A lone phenylalanine is the only aromatic residue in a helical patch on the target, a bacterial GYD family protein. The binder is a nanobody, and both chains are numbered sequentially, without an antibody numbering scheme.

Target sequence: MATFIVLIDFTDQGMRGIEDSPQRATAFRQAAGRAGVTVREVYWTLGGHDGVLILEAPDDVSVAAALVALGRLGNVRTHALRAFGPDEVQSILAKVV

Starting nanobody: EVQLVESGGGVVQPGRSLRLSCAASGFTLKYYYMSWVRQAPGKGLEWIGDIDAYLKTDYNPSLKSLVTISRDDSTNTLYLQMNSLRAEDTAIYYCAKADEDDPRYFDLWGKGTLVTVSS

In silico complex, binder last:
């Protein structure tokens, strides 16, 4: 399982319908779950971005598909980061030349 | 206030088609996992299929070629299209809304609409 951190920015459409944002997050969690992508955490944020998703998935293709599905609805833009836990960081460091 | 109301049932001849409707009020249907379920006389509940907020459908494999689930967001209405009806399709048909936290659990049901398939 791989961890992804996804930064969320609302589009103009997403802001006009902001009252529905919690329901849109529930809909995404359910749809992503059918595709094997687990939404571990959802936050609405202040500052440089409007929200954050913490995802776990079997691979990056599954995450990409889920984010395309989310993005094509037109309410958000997503910026995905592949995140590495401490054990994964140790494995990366072992491979540094 | 929050309710699901099925309609479109009735007596129909074998081999015909029928479309059932499920009107939702008090909530916006498109954000929820919605299902059709039926109960034949003297039988348990049988899942027919579901549709998610992204219009992705999933069907009971034994019914997959005979049914289609769709949704009209402008009228807040869920549909079940049934084709090539058989006597064994006689049942009460329900629409149901999945629980937000556990989609295996339905937290709102309609009263059902009876479909009778007979000559």
């Amino acid at each position: 399982m791989a961890t992804f951190i996804v930064l969320i920015d609302f589009t103009d459409q997403g802001m006009r319908g902001i009252e529905d944002s919690p329901q849109r997050a529930t809909a995404f969690r359910q749809a992503a779950g059918r595709a094997g992508v687990t939404v571990r955490e959802v936050y609405w944020t202040l500052g440089g971005h409007d929200g954050v998703l913490i995802l776990e998935a079997p691979d990056d293709v599954s995450v990409a598909a889920a984010l395309v599905a989310l993005g094509r609805l037109g309410n958000v833009r997503t910026h995905a980061l592949r995140a590495f836990g401490p054990d994964e960081v140790q494995s990366i460091l072992a491979k540094v030349v | 206030e929050v309710q699901l109301v099925e309609s479109g049932g009735g007596v129909v001849q074998p081999g015909r088609s029928l479309r059932l409707s499920c009107a939702a009020s008090g909530f916006t249907l498109k954000y929820y996992y919605m299902s059709w379920v039926r109960q034949a006389p003297g039988k348990g509940l049988e899942w027919i299929g579901d549709i998610d907020a992204y219009l992705k459908t999933d069907y009971n494999p034994s019914l997959k070629s005979l049914v289609t689930i769709s949704r009209d967001d402008s009228t807040n209405t869920l549909y079940l299209q049934m084709n090539s009806l058989r006597a064994e399709d006689t049942a009460i048909y329900y629409c149901a809304k999945a629980d937000e936290d556990d989609p295996r659990y339905f937290d709102l049901w309609g009263k059902g609409t009876l479909v009778t398939v007979s000559s």

Every structure and effect described here comes from prediction, not measurement.

## Step 1: Y54I

Problem: The starting nanobody cannot be placed reliably on the target, so its contacts are unknown. What does Y54I do in CDR2?

Solution: It is predicted to weaken binding and is dropped. The placement stays uncertain, so contacts cannot explain why.

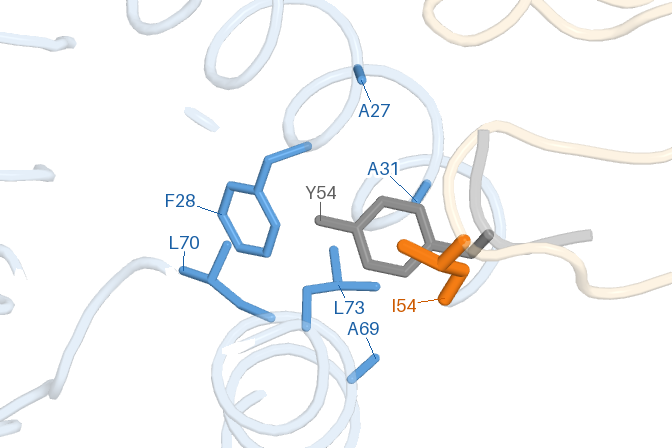
Y54I, with the old side chain gray, the new one orange, and target residues including Phe28, Leu70 and Leu73 blue. These views use one predicted model apiece and draw its polar contacts as dashes; the text goes by what most predictions agree on, which may be fewer bonds.

## Step 2: D99N

Problem: Binder Asp99, in CDR3, has no known partner. Does removing its charge with D99N matter?

Solution: Predicted binding is essentially unchanged and the placement remains unresolved. The starting design is retained.

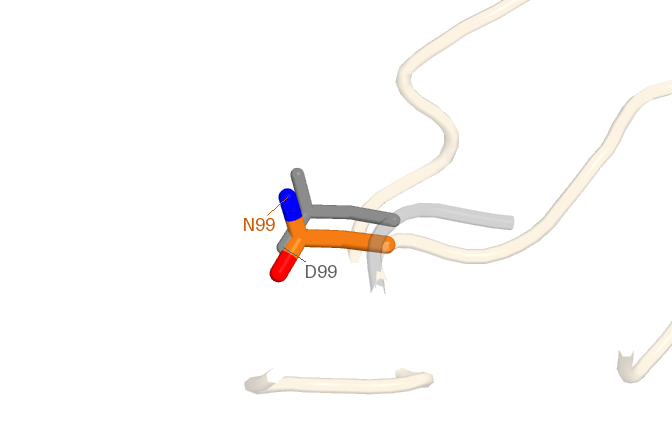
D99N, with no target residue near enough to draw.

## Step 3: Y54A and T57S

Problem: Y54A and T57S shorten two CDR2 side chains whose contacts are unknown. How does the pair fare?

Solution: It scores below the start and is discarded. Without a reliable structure, the cause is unclear.

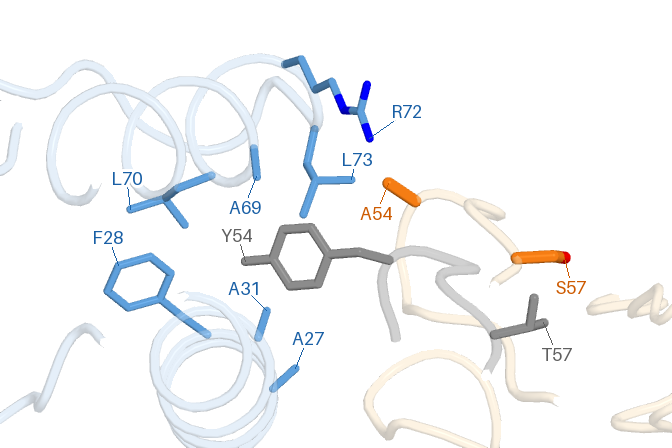
Y54A and T57S, with target residues including Phe28, Arg72 and Leu73.

## Step 4: D52W

Problem: D52W replaces a small CDR2 acid, also without established contacts, with a bulky aromatic. What follows?

Solution: The mutation is expected to reduce affinity and is not kept. No dependable arrangement emerges to account for this.

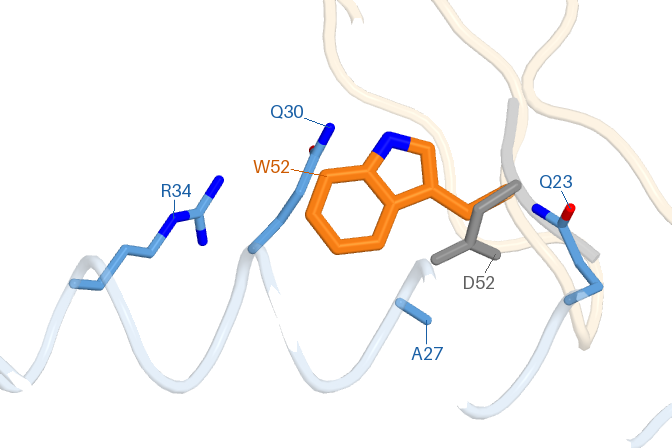
D52W, with the old binder overlaid on the new pose near target Gln23, Ala27, Gln30 and Arg34.

## Step 5: Y33T

Problem: Y33T trades a CDR1 ring with no known partner for a small polar side chain. What is the effect?

Solution: The modelled interface improves, making this the best design so far. The nanobody now has a defined position, with its Thr33 hydrogen-bonded to target Gln30, including through backbone. Tyrosine may have been too bulky for this approach.

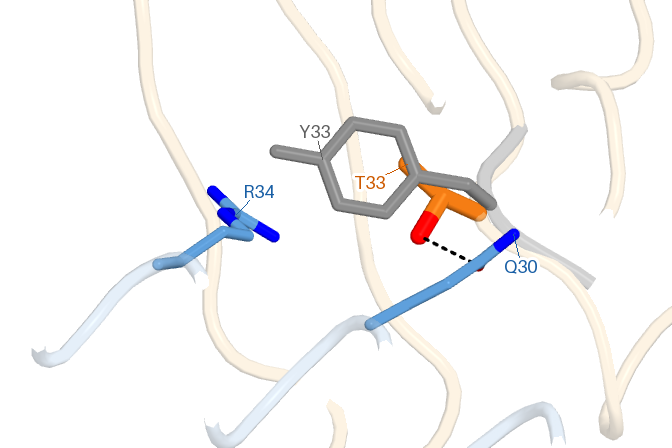
Y33T beside target Gln30 and Arg34.

## Step 6: Y31M, T33W and D99Q

Problem: Binder Tyr31 hydrogen-bonds to target Asp20 and rests against it, Gln23 and Arg24. Binder Thr33 and Asp99 both bond to target Gln30. What do Y31M, T33W and D99Q do together?

Solution: They give a poorer predicted binder and are dropped. The placement becomes uncertain again. Renewed bulk at binder position 33 is a plausible cause, but it is not isolated.

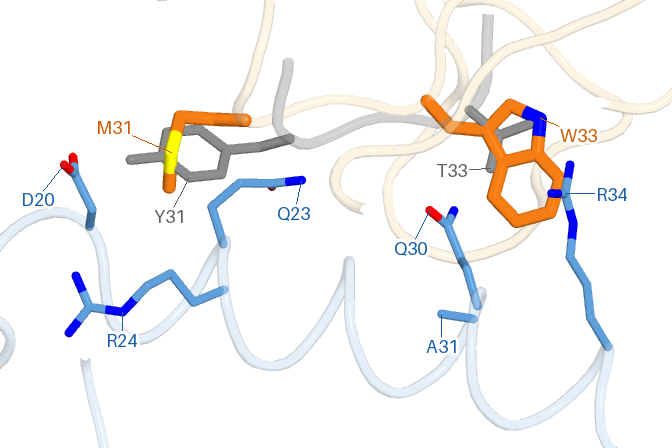
Y31M and T33W, with target residues including Asp20, Arg24 and Gln30.

## Step 7: D52E

Problem: Binder Asp52 lies against target Arg34 in a salt bridge. What happens when D52E lengthens the acid by one carbon?

Solution: The modelled interface deteriorates, so aspartate stays. The defined placement disappears despite the conserved charge, suggesting that reach and geometry matter here.

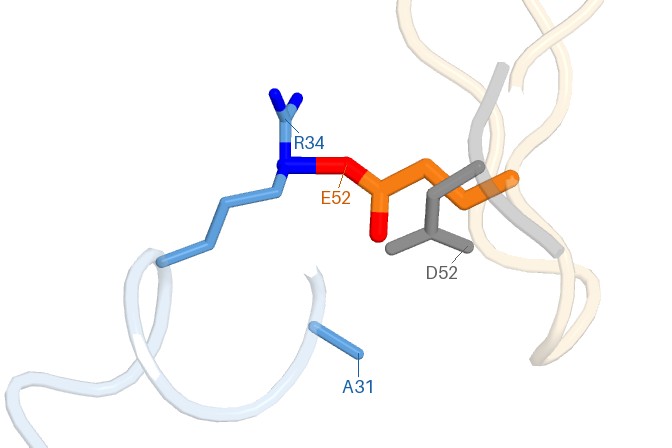
D52E near target Ala31 and Arg34.

## Step 8: Y32W and P103A

Problem: Binder Tyr32, in CDR1, only grazes target Gln23 and Gln30, while Pro103 in CDR3 has no lasting contact. How do Y32W and P103A fare?

Solution: They are predicted to strengthen binding, and both carry forward. Binder Trp32 settles against target Thr26, while Ala103 finds no regular partner. The broader ring may cover the helix better, though the two effects cannot be separated.

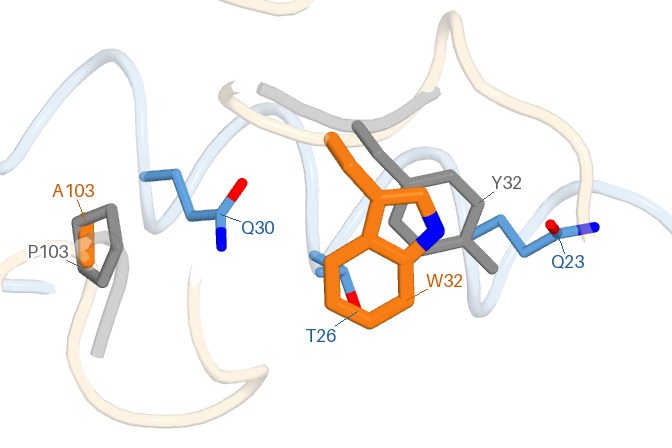
Y32W and P103A, with target Gln23, Thr26 and Gln30.

## Step 9: D52Q, D58E and A98L

Problem: Binder Asp52 pairs with target Arg34, which Asp58 in CDR2 brushes. Ala98 in CDR3 lightly touches target Gln30. What comes of D52Q, D58E and A98L?

Solution: The variant scores far below the best design so far and is discarded. It cannot be placed reliably. Neutralizing the arginine's partner may contribute, as may crowding by leucine.

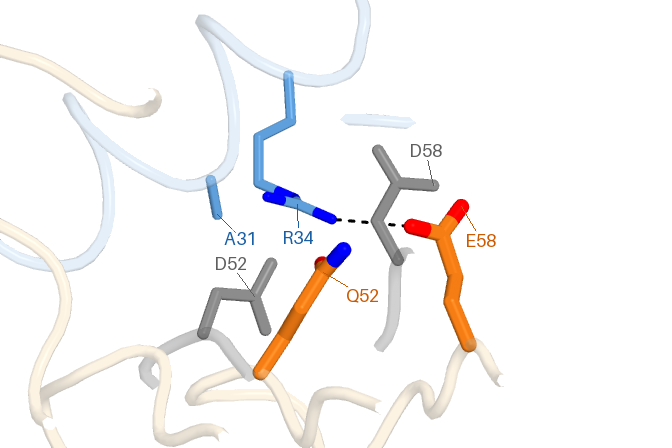
D52Q and D58E, with target Ala31 and Arg34.

## Step 10: Y31W, W32Y and Y54T

Problem: Binder Tyr31 meets target Asp20, Gln23 and Arg24, and binder Trp32 meets Thr26. Binder Tyr54 nestles among target Ala27, Phe28, Ala31, Ala69, Leu70 and Leu73. What do Y31W, W32Y and Y54T do?

Solution: They are expected to reduce affinity sharply, and none is kept. The placement is no longer clear. Threonine is probably too small to cover the hydrophobic patch, although any of the three could be responsible.

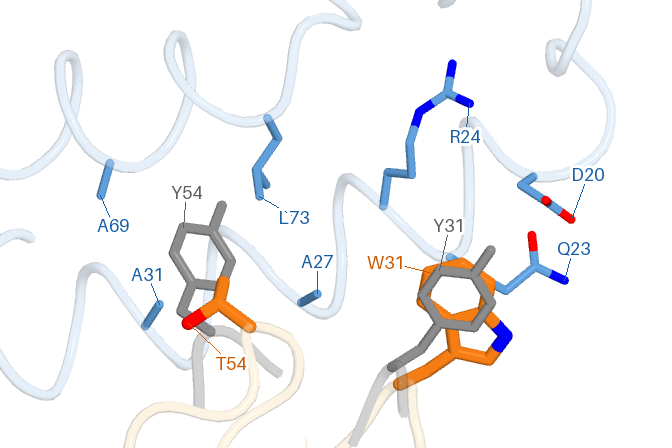
Y31W and Y54T, with target residues including Gln23, Arg24, Ala27 and Leu73.

## Step 11: E100Y, D101Y and A103P

Problem: In CDR3, Glu100 leans on target Thr26, while Asp101 and Ala103 lack consistent partners. What is the effect of E100Y, D101Y and A103P?

Solution: The result is a better predicted binder, and all three are adopted. Binder Tyr100 lies against target Thr26 and Arg29, hydrogen-bonds to Arg29 and forms a backbone hydrogen bond with Gln30. Binder Tyr101 skims target Arg29, and Pro103 meets target Gly33.

Elsewhere, binder Thr33 gains contact with target Arg34, while Tyr31 loses target Asp20 and Tyr54 loses target Phe28. Wider CDR3 contact seems to outweigh these losses, but no single mutation can be credited.

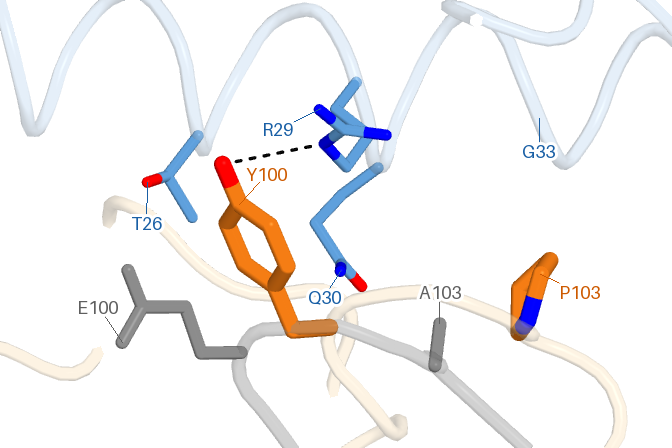
E100Y and A103P, with target Thr26, Arg29, Gln30 and Gly33.

## Step 12: L29I, K30E and D58Y

Problem: Leu29 and Lys30 in CDR1 make no persistent contact, and binder Asp58 just reaches target Arg34. How do L29I, K30E and D58Y fare?

Solution: The modelled interface deteriorates, and they are dropped. Binder Tyr58 presses on target Arg34, which loses its contact with binder Thr33 and its packing and salt bridge with Asp52. The ring may displace more useful partners.

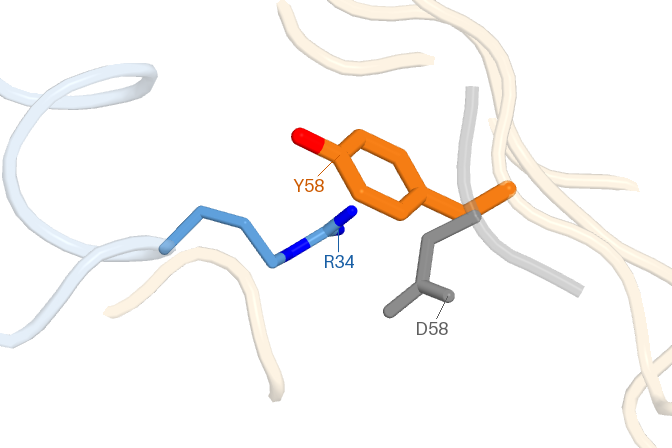
D58Y beside target Arg34.

## Step 13: Y31K

Problem: Binder Tyr31 now rests on target Gln23. What happens when Y31K introduces a flexible, positive side chain?

Solution: This is a far poorer predicted binder, so tyrosine stays. No reliable placement remains. Lysine likely gives up the ring's packing and may be repelled by nearby target Arg24.

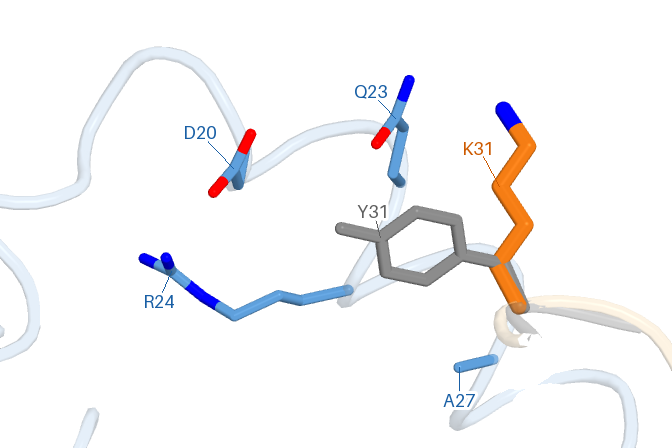
Y31K near target Asp20, Gln23, Arg24 and Ala27.

## Step 14: T28D, T33A and Y100E

Problem: In CDR1, Thr28 grazes target Gln23 and Thr33 touches target Arg34. Binder Tyr100 engages target Thr26, Arg29 and Gln30. What follows from T28D, T33A and Y100E?

Solution: The variant scores above the best design so far and replaces it. Binder Glu100 lies along target Thr26 and Arg29, hydrogen-bonding to the first and forming a salt bridge with the second. Binder Ala33 and Ala98 make backbone hydrogen bonds with target Gln30, while binder Asp28 remains peripheral.

Binder Tyr31 regains target Arg24 and Tyr54 regains target Phe28, though Pro103 leaves target Gly33. The charge pair plausibly helps, but this step alone cannot show that.

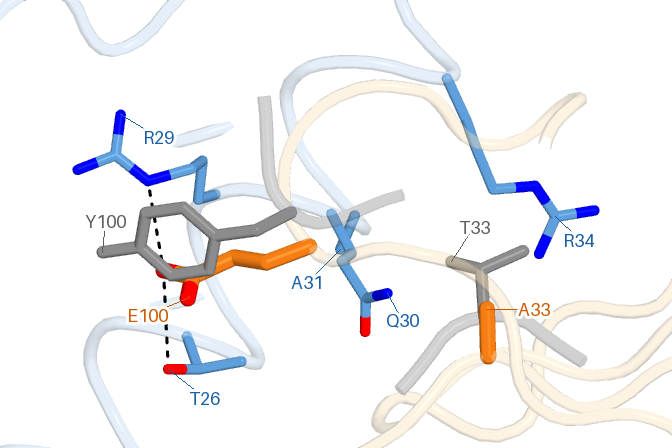
Y100E and T33A, with target residues including Thr26, Arg29, Gln30 and Arg34.

## Step 15: E100Y

Problem: Binder Glu100 bonds to target Thr26 and pairs with Arg29. What does E100Y do on its own?

Solution: It is predicted to weaken binding, so glutamate stays. Tyrosine touches both residues but lacks the hydrogen bond and salt bridge. Binder Tyr54 and Y101's ring lose their packing against target Phe28 and Arg29 respectively, and binder Ala98 loses its bond to Gln30. The acid appears better suited, so step 11 may have gained despite this mutation.

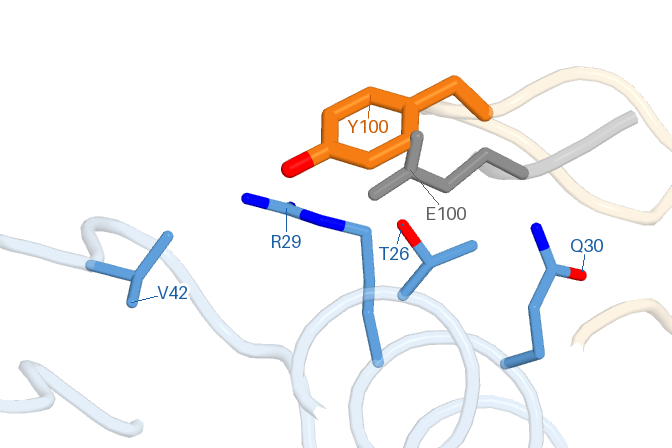
E100Y near target Thr26, Arg29, Gln30 and Val42.

## Step 16: A33I

Problem: Binder Ala33 makes only a backbone hydrogen bond with target Gln30. How does the larger, branched side chain of A33I fare?

Solution: It is expected to enhance affinity and is kept. Binder Ile33 preserves that bond and fits against target Gln30 and Arg34, although Gln30 loses packing from binder Trp32 and its bond with Ala98. Isoleucine probably fills space that alanine leaves empty, without the bulk of an aromatic ring.

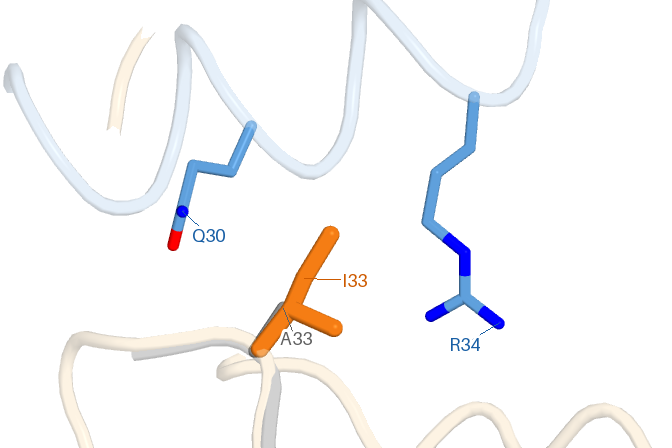
A33I beside target Gln30 and Arg34.

## What the target favors

The best design overall comes from step 16. It differs from the start by T28D, Y32W, Y33I and D101Y, and is a far better predicted binder with a confidently modelled interface.

Final nanobody: EVQLVESGGGVVQPGRSLRLSCAASGFDLKYWIMSWVRQAPGKGLEWIGDIDAYLKTDYNPSLKSLVTISRDDSTNTLYLQMNSLRAEDTAIYYCAKADEYDPRYFDLWGKGTLVTVSS

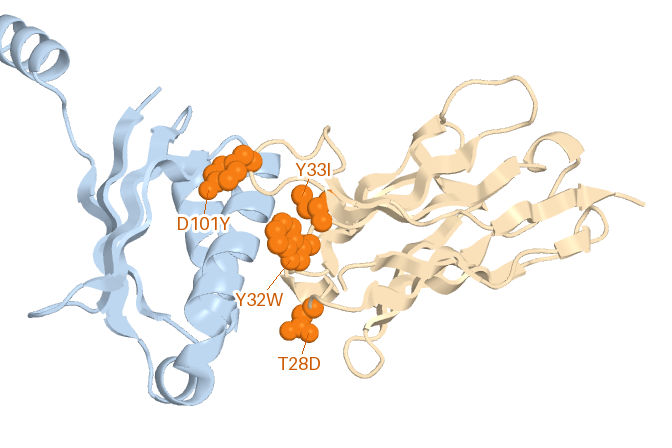
The whole final complex, with the target pale blue, the binder pale orange and side chains that differ from the start as orange spheres.

The predictions favor aromatic binder residues along the helices: Tyr31 against target Gln23, Arg24 and Ala27, and Tyr54 in the hydrophobic patch around target Phe28, Leu70 and Leu73. Binder Trp32 and Tyr101 cover target Thr26 and Arg29 respectively, though neither is tested alone. Binder position 33 does best with a medium-sized, branched side chain, and joins Asp99 in backbone hydrogen bonding to target Gln30.

They also favor acids facing the target's arginines: binder Glu100 for Arg29, and Asp50 and Asp52 for Arg34, which also makes a backbone hydrogen bond with binder Lys56. In the binder, they argue against aromatic bulk at 33, lysine at 31, smaller side chains at 54, tyrosine in place of Glu100, and changes that lengthen Asp52 or disturb its salt bridge.